A leucine ends the chain of the target, a regulator from Salmonella, and in the starting model all three heavy-chain binding loops of an antibody Fv met at this residue. The light chain lay against the neighbouring helices. Every structure and every effect on binding described here was computed rather than measured.

Target sequence: MGESIITNIISIIRERQSADNAPVKIRDIADAAGLSIYQVRSYLEQLRAVGVLEKVNAGKGAPGLWRLL

Starting Fv: VH: QVQLQQSGPRLVRPSQTLSLTCAISGDSITKTNVQWSWIRQSPSRGLEWLGRTYTGLQRSNYYAVSVKSRITVNPDTSRNQFTLQLNSVTPEDTALYYCARMLSWAEPEFAIDYWGQGTLVTVSS VL: QSALTQPASVSGSPGQSITISCTGTSSDPGNFLLVSWYQQHPDKAPKVLLYDASKRASGVSSRFSGSKSGNTASLTISGLQAEDQADYHCSSLNLANGYVFGGGTKLTVL

Residues are numbered sequentially along each chain, not by an antibody scheme, and the target's terminal leucine is Leu69. Each mutant was compared with the parent sequence, meaning the best design up to that point.

Heavy-chain Glu107Thr replaced a CDR-H3 glutamate that had no stable contact with the target. Predicted binding improved, and the edit was kept. The pose shifted: the threonine grazed target Arg14, the backbone of heavy-chain Trp105 hydrogen-bonded to that arginine, and heavy-chain Arg52 bonded to the backbone of target Gly51. Some packing was lost, including that on target Ile10 and Ala49. The benefit probably came from the overall rearrangement more than from the threonine's own contact.

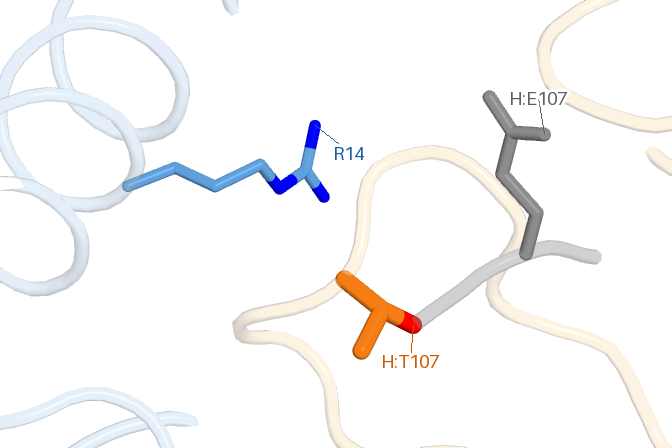
Heavy-chain Glu107Thr near target Arg14, with the old binder laid onto the new pose, the old side chain gray, the new one orange and the target blue. The close-ups each come from a single predicted structure, whose polar contacts are dashed; the description keeps to bonds found in a majority of the models.

In heavy-chain Gln35Phe/light-chain Asn94Thr, the CDR-H1 glutamine had rested on target Leu69 and the CDR-L3 asparagine had brushed target Val50. The pair improved predicted binding and was carried forward. Both contacts persisted, and heavy-chain Ala106 gained a backbone hydrogen bond with Leu69, although light-chain contacts with target Glu3 disappeared. A nonpolar ring plausibly suited the leucine better than an amide, but neither edit was tested alone.

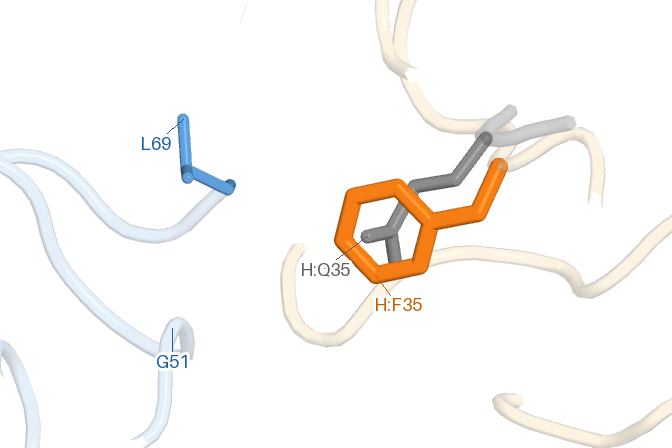
Heavy-chain Gln35Phe beside target Gly51 and Leu69.

Heavy-chain Thr107Ser/Pro108Ile altered two neighbours of target Arg14, the threonine by now bonding to it through the backbone and the proline lying against it. Predicted binding was essentially unchanged, so the parent sequence stood. Serine preserved the bond, as expected of a main-chain interaction, while isoleucine only skimmed the arginine.

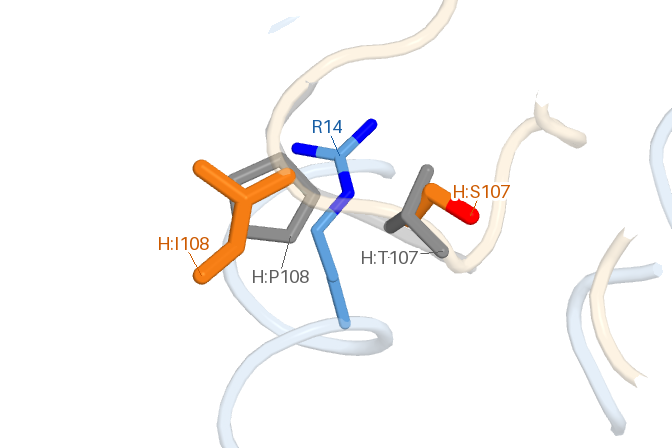
Heavy-chain Thr107Ser/Pro108Ile with target Arg14.

Heavy-chain Arg52Gly removed the CDR-H2 side chain that bonded to the backbone of target Gly51. Predicted binding was reduced, and arginine stayed. Glycine made no lasting contact, and new packing of heavy-chain Tyr62 on target Leu69 apparently could not replace the hydrogen bond.

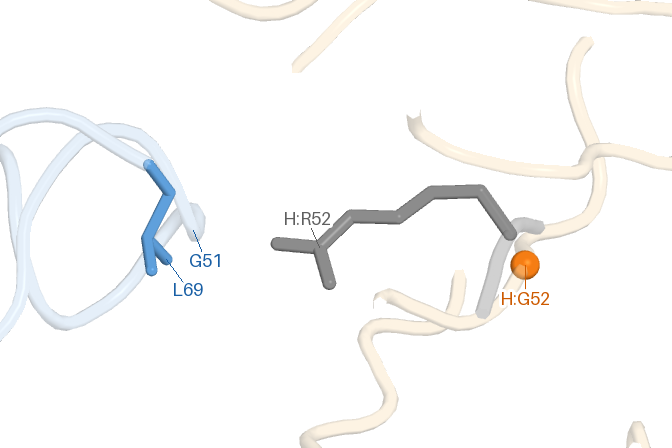
Heavy-chain Arg52Gly near target Gly51 and Leu69.

Light-chain Leu95Gly changed a CDR-L3 leucine nestled among target Ile6, Gln46 and Leu47. Predicted binding was greatly reduced, and the mutant was set aside. It could not be placed reliably on the target, so its contacts are unknown. The leucine probably anchored the light chain by filling a largely nonpolar patch between helices, which glycine has no side chain to do.

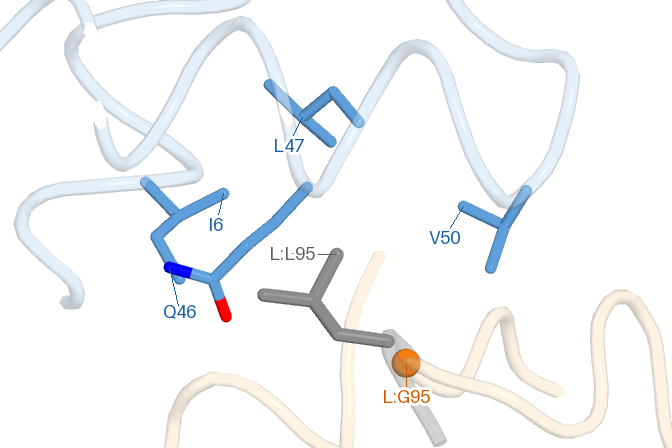
Light-chain Leu95Gly laid onto the earlier pose, with target Ile6, Gln46, Leu47 and Val50.

Light-chain Pro29Met/Leu33Val lay in CDR-L1, where the proline had grazed target Ile6 and the leucine had packed against it. This mutant showed reduced predicted binding and was dropped. Valine still reached Ile6, but methionine found no steady partner. In the heavy chain, Ala106 lost its contact with target Leu68 and Thr107 its bond to target Arg14, suggesting that one or both edits disturbed the seating of the whole Fv.

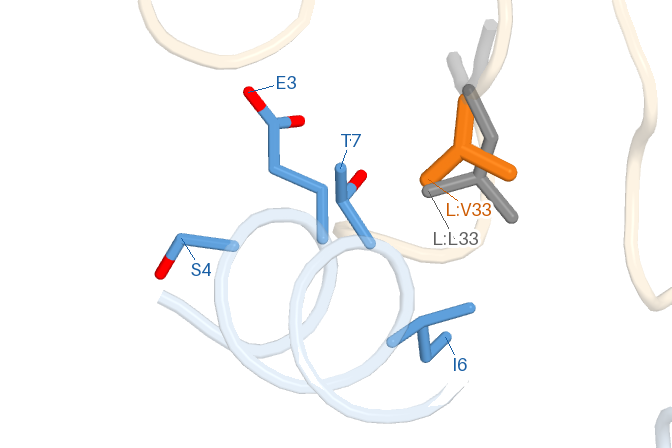
Light-chain Leu33Val beside target Glu3, Ser4, Ile6 and Thr7.

Light-chain Thr94Ile exchanged a residue in glancing contact with target Val50. Predicted binding was reduced, so threonine remained. Isoleucine touched Val50 just as lightly, and light-chain Leu93 gained packing there, while heavy-chain Ala106 parted from target Leu68. These small changes do not clearly explain the result.

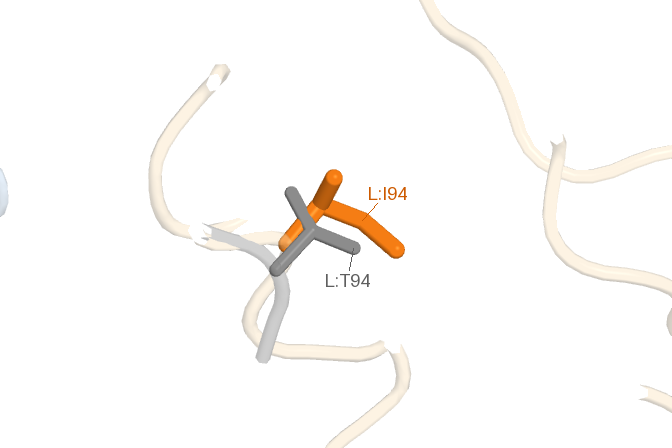
Light-chain Thr94Ile, with no target residue close enough to be drawn.

Heavy-chain Trp105Tyr changed a CDR-H3 residue that packed against target Val52 and used its backbone to bond with target Arg14 and Leu69. Predicted binding improved, and tyrosine entered the parent sequence. It made the same contacts, which therefore leave the gain unexplained, though the smaller ring may have fitted more easily.

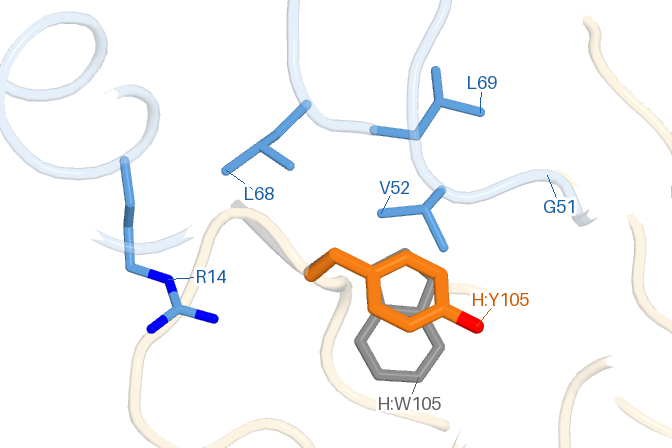
Heavy-chain Trp105Tyr among target Arg14, Gly51, Val52, Leu68 and Leu69.

Heavy-chain Thr107Tyr/light-chain Pro29Lys replaced the threonine whose backbone bonded to target Arg14 and the proline that skimmed target Glu3 and Ile6. Together they reduced predicted binding, and neither was kept. Tyrosine retained the backbone bond, whereas lysine made no stable contact despite the nearby glutamate. The cost could have come from the added bulk or from the lysine.

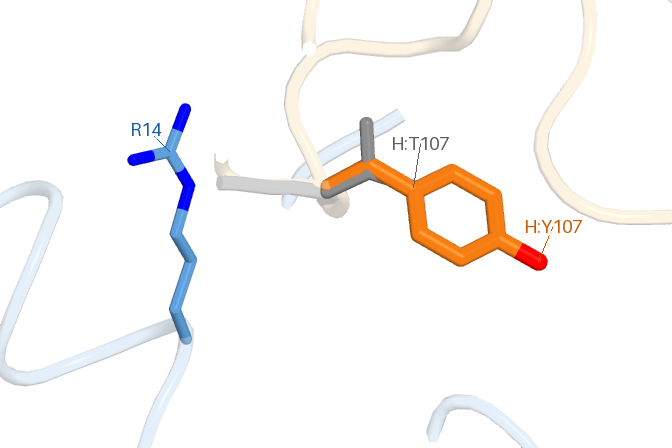
Heavy-chain Thr107Tyr beside target Arg14.

In heavy-chain Phe35Leu/Gln58Ser, the phenylalanine had lain against target Leu69 and the CDR-H2 glutamine had only just reached target Glu54. Predicted binding improved, and both edits were adopted. Leucine kept the Leu69 contact, and serine hydrogen-bonded to Glu54. Heavy-chain Leu57 and Tyr105 gained packing on target Asn21 and Leu69 respectively, while heavy-chain Ala106 lost its bond to Leu69 and Pro108 its packing on target Arg14. A short hydroxyl donor facing a carboxylate is a plausible contributor, although its effect cannot be separated from the leucine's.

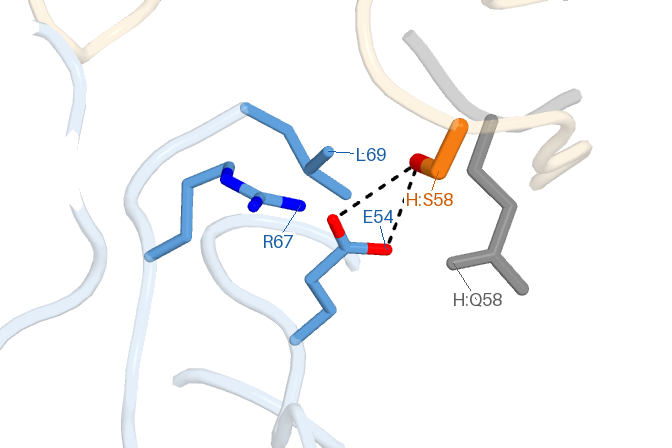
Heavy-chain Gln58Ser with target Glu54, Arg67 and Leu69.

Heavy-chain Tyr54Val/light-chain Gly30Phe changed a CDR-H2 tyrosine resting on target Leu69 and a CDR-L1 glycine at the edge of target Ile6. Predicted binding was reduced, leaving the parent sequence in place. Valine lost touch with the target, while phenylalanine packed against target Gly2, Ile6 and Tyr43. Uncovering Leu69 may have cost more than this new packing returned.

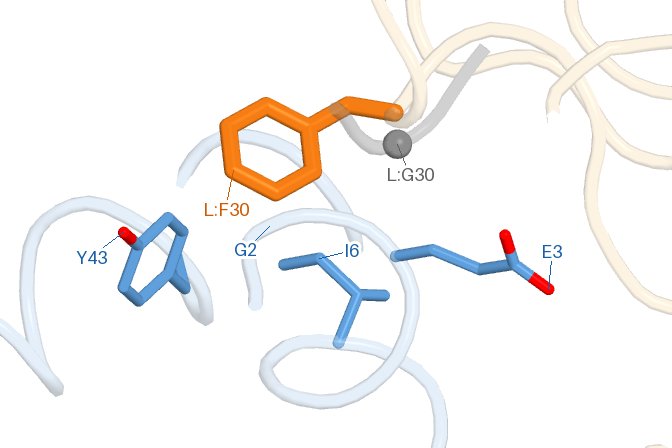
Light-chain Gly30Phe near target Gly2, Glu3, Ile6 and Tyr43.

Heavy-chain Leu57Asn replaced a CDR-H2 leucine lying against target Asn21 and Arg67. Predicted binding was about the same, and the edit was not retained. Asparagine kept only the Arg67 contact, which suggests that neither the Asn21 contact nor a nonpolar side chain mattered much here.

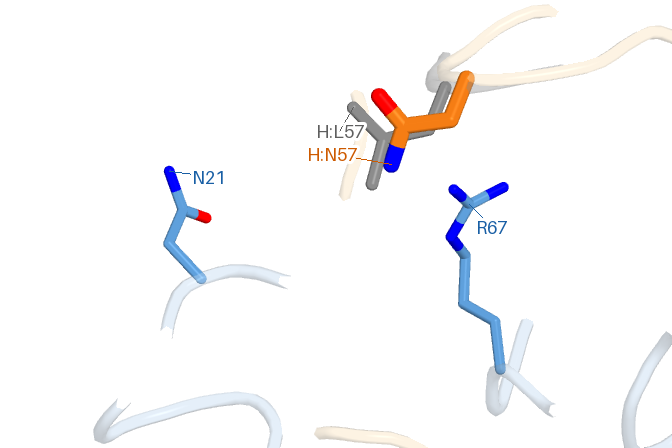
Heavy-chain Leu57Asn with target Asn21 and Arg67.

Heavy-chain Arg52Leu put a nonpolar residue in place of the arginine bonded to the backbone of target Gly51. The result was reduced predicted binding, and arginine again stayed. Leucine formed no persistent contact, although heavy-chain Ser60 gained a hydrogen bond to target Glu54. Taken with the glycine mutant, this implied that the position needed a long hydrogen-bond donor rather than bulk alone.

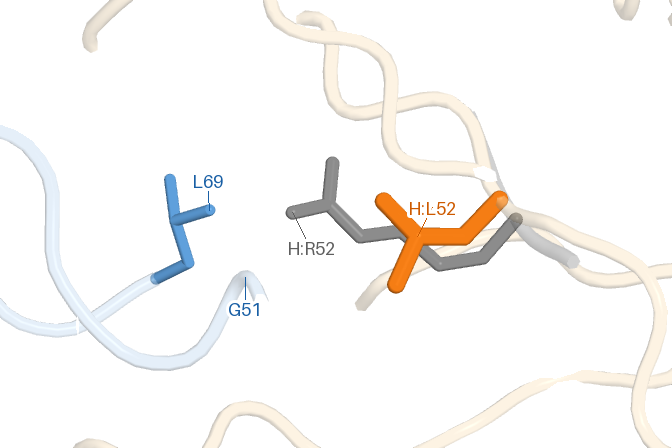
Heavy-chain Arg52Leu near target Gly51 and Leu69.

Heavy-chain Tyr105Pro/Thr107Pro changed both residues whose backbones bonded to target Arg14; the tyrosine also packed against target Val52 and Leu69 and bonded to the latter's backbone. Predicted binding was sharply reduced, and the pair was discarded. Pro105 touched only target Leu68, and Pro107 had no stable partner. A new salt bridge from heavy-chain Glu109 to Arg14 and packing of heavy-chain Phe110 on Val52 did not compensate. Proline lacks an amide hydrogen and restricts the main chain, so the loop had probably lost its bonding geometry along with its aromatic ring.

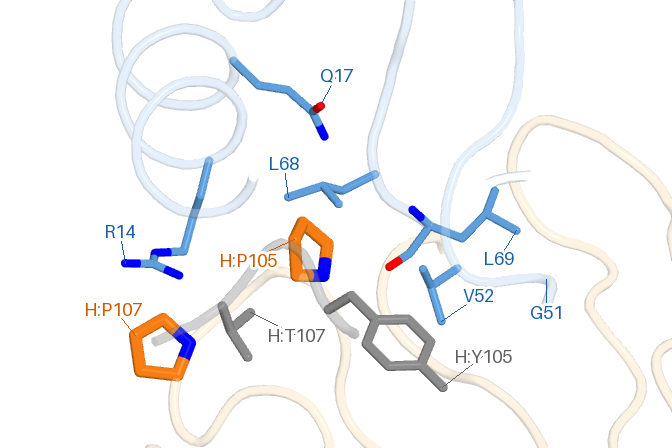
Heavy-chain Tyr105Pro/Thr107Pro among target Arg14, Val52, Leu68 and Leu69.

In light-chain Pro29Val/Leu93Ile, the proline had brushed target Met1 and Ile6 and the CDR-L3 leucine had rested on target Val52. Predicted binding was effectively unchanged, and the parent sequence was retained. Valine made no steady contact and isoleucine only grazed Val52, while heavy-chain Tyr105 gained packing on target Leu68, so small losses and gains may have cancelled.

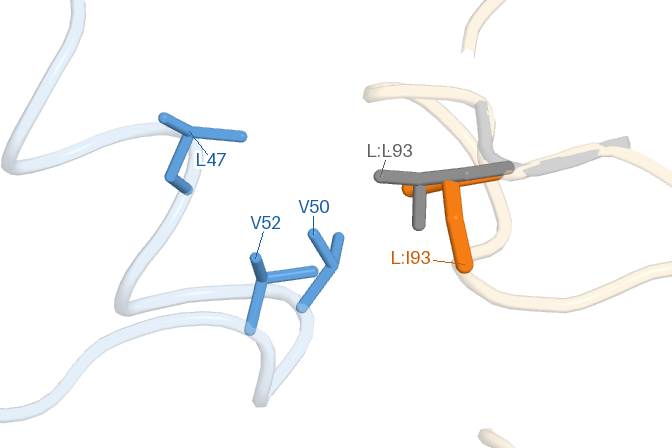
Light-chain Leu93Ile beside target Leu47, Val50 and Val52.

Light-chain Pro29Tyr changed only that proline, with its light hold on target Met1 and Ile6. Predicted binding remained about level, and the edit was not taken up. Tyrosine nevertheless packed against target Ile6 and Tyr43 and hydrogen-bonded to target Gln46. The added contacts may merely have offset the cost of stripping water from polar groups or of giving up proline's rigidity.

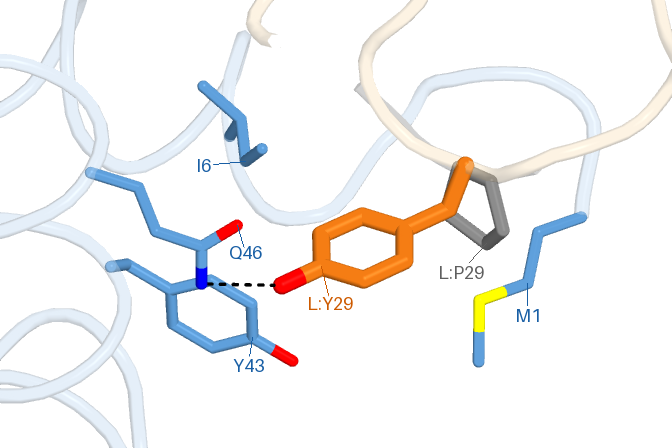
Light-chain Pro29Tyr with target Met1, Ile6, Tyr43 and Gln46.

The best design overall carried heavy-chain Gln35Leu/Gln58Ser/Trp105Tyr/Glu107Thr and light-chain Asn94Thr. Its predicted binding was greatly improved over the start, and its interface was modelled with confidence.

Final Fv: VH: QVQLQQSGPRLVRPSQTLSLTCAISGDSITKTNVLWSWIRQSPSRGLEWLGRTYTGLSRSNYYAVSVKSRITVNPDTSRNQFTLQLNSVTPEDTALYYCARMLSYATPEFAIDYWGQGTLVTVSS VL: QSALTQPASVSGSPGQSITISCTGTSSDPGNFLLVSWYQQHPDKAPKVLLYDASKRASGVSSRFSGSKSGNTASLTISGLQAEDQADYHCSSLTLANGYVFGGGTKLTVL

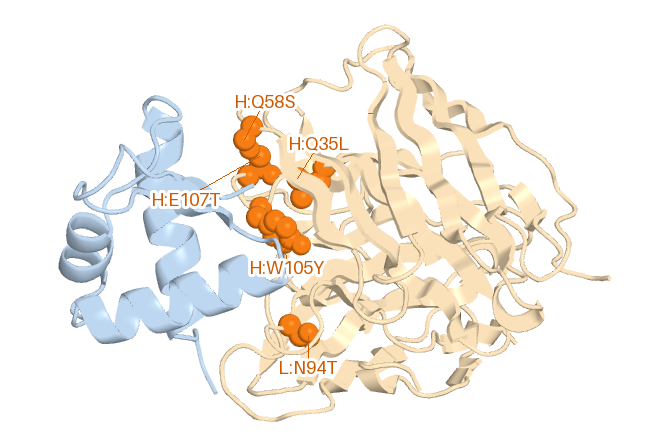
The whole final complex, with the target pale blue, the binder pale orange and the side chains that differ from the start as orange spheres.

Against this target, the predictions favored surrounding Leu69 with nonpolar and aromatic side chains, supplied by heavy-chain Leu35, Tyr54 and Tyr105, with tyrosine preferred to tryptophan at 105. They also favored light-chain Leu95 as a hydrophobic anchor among target Ile6, Gln46 and Leu47. The preferred polar contacts were heavy-chain Arg52 reaching the backbone of target Gly51, a CDR-H3 backbone free to bond with target Arg14 and Leu69, and possibly heavy-chain Ser58 facing target Glu54. A small, neutral residue such as threonine suited heavy-chain position 107.

The predictions argued against stripping the side chain from light-chain Leu95, removing the donor at heavy-chain 52, placing prolines together at heavy-chain 105 and 107, or using isoleucine at light-chain 94. Heavy-chain 57 and light-chain 29 tolerated some variation, but extra contacts at the latter brought no predicted gain.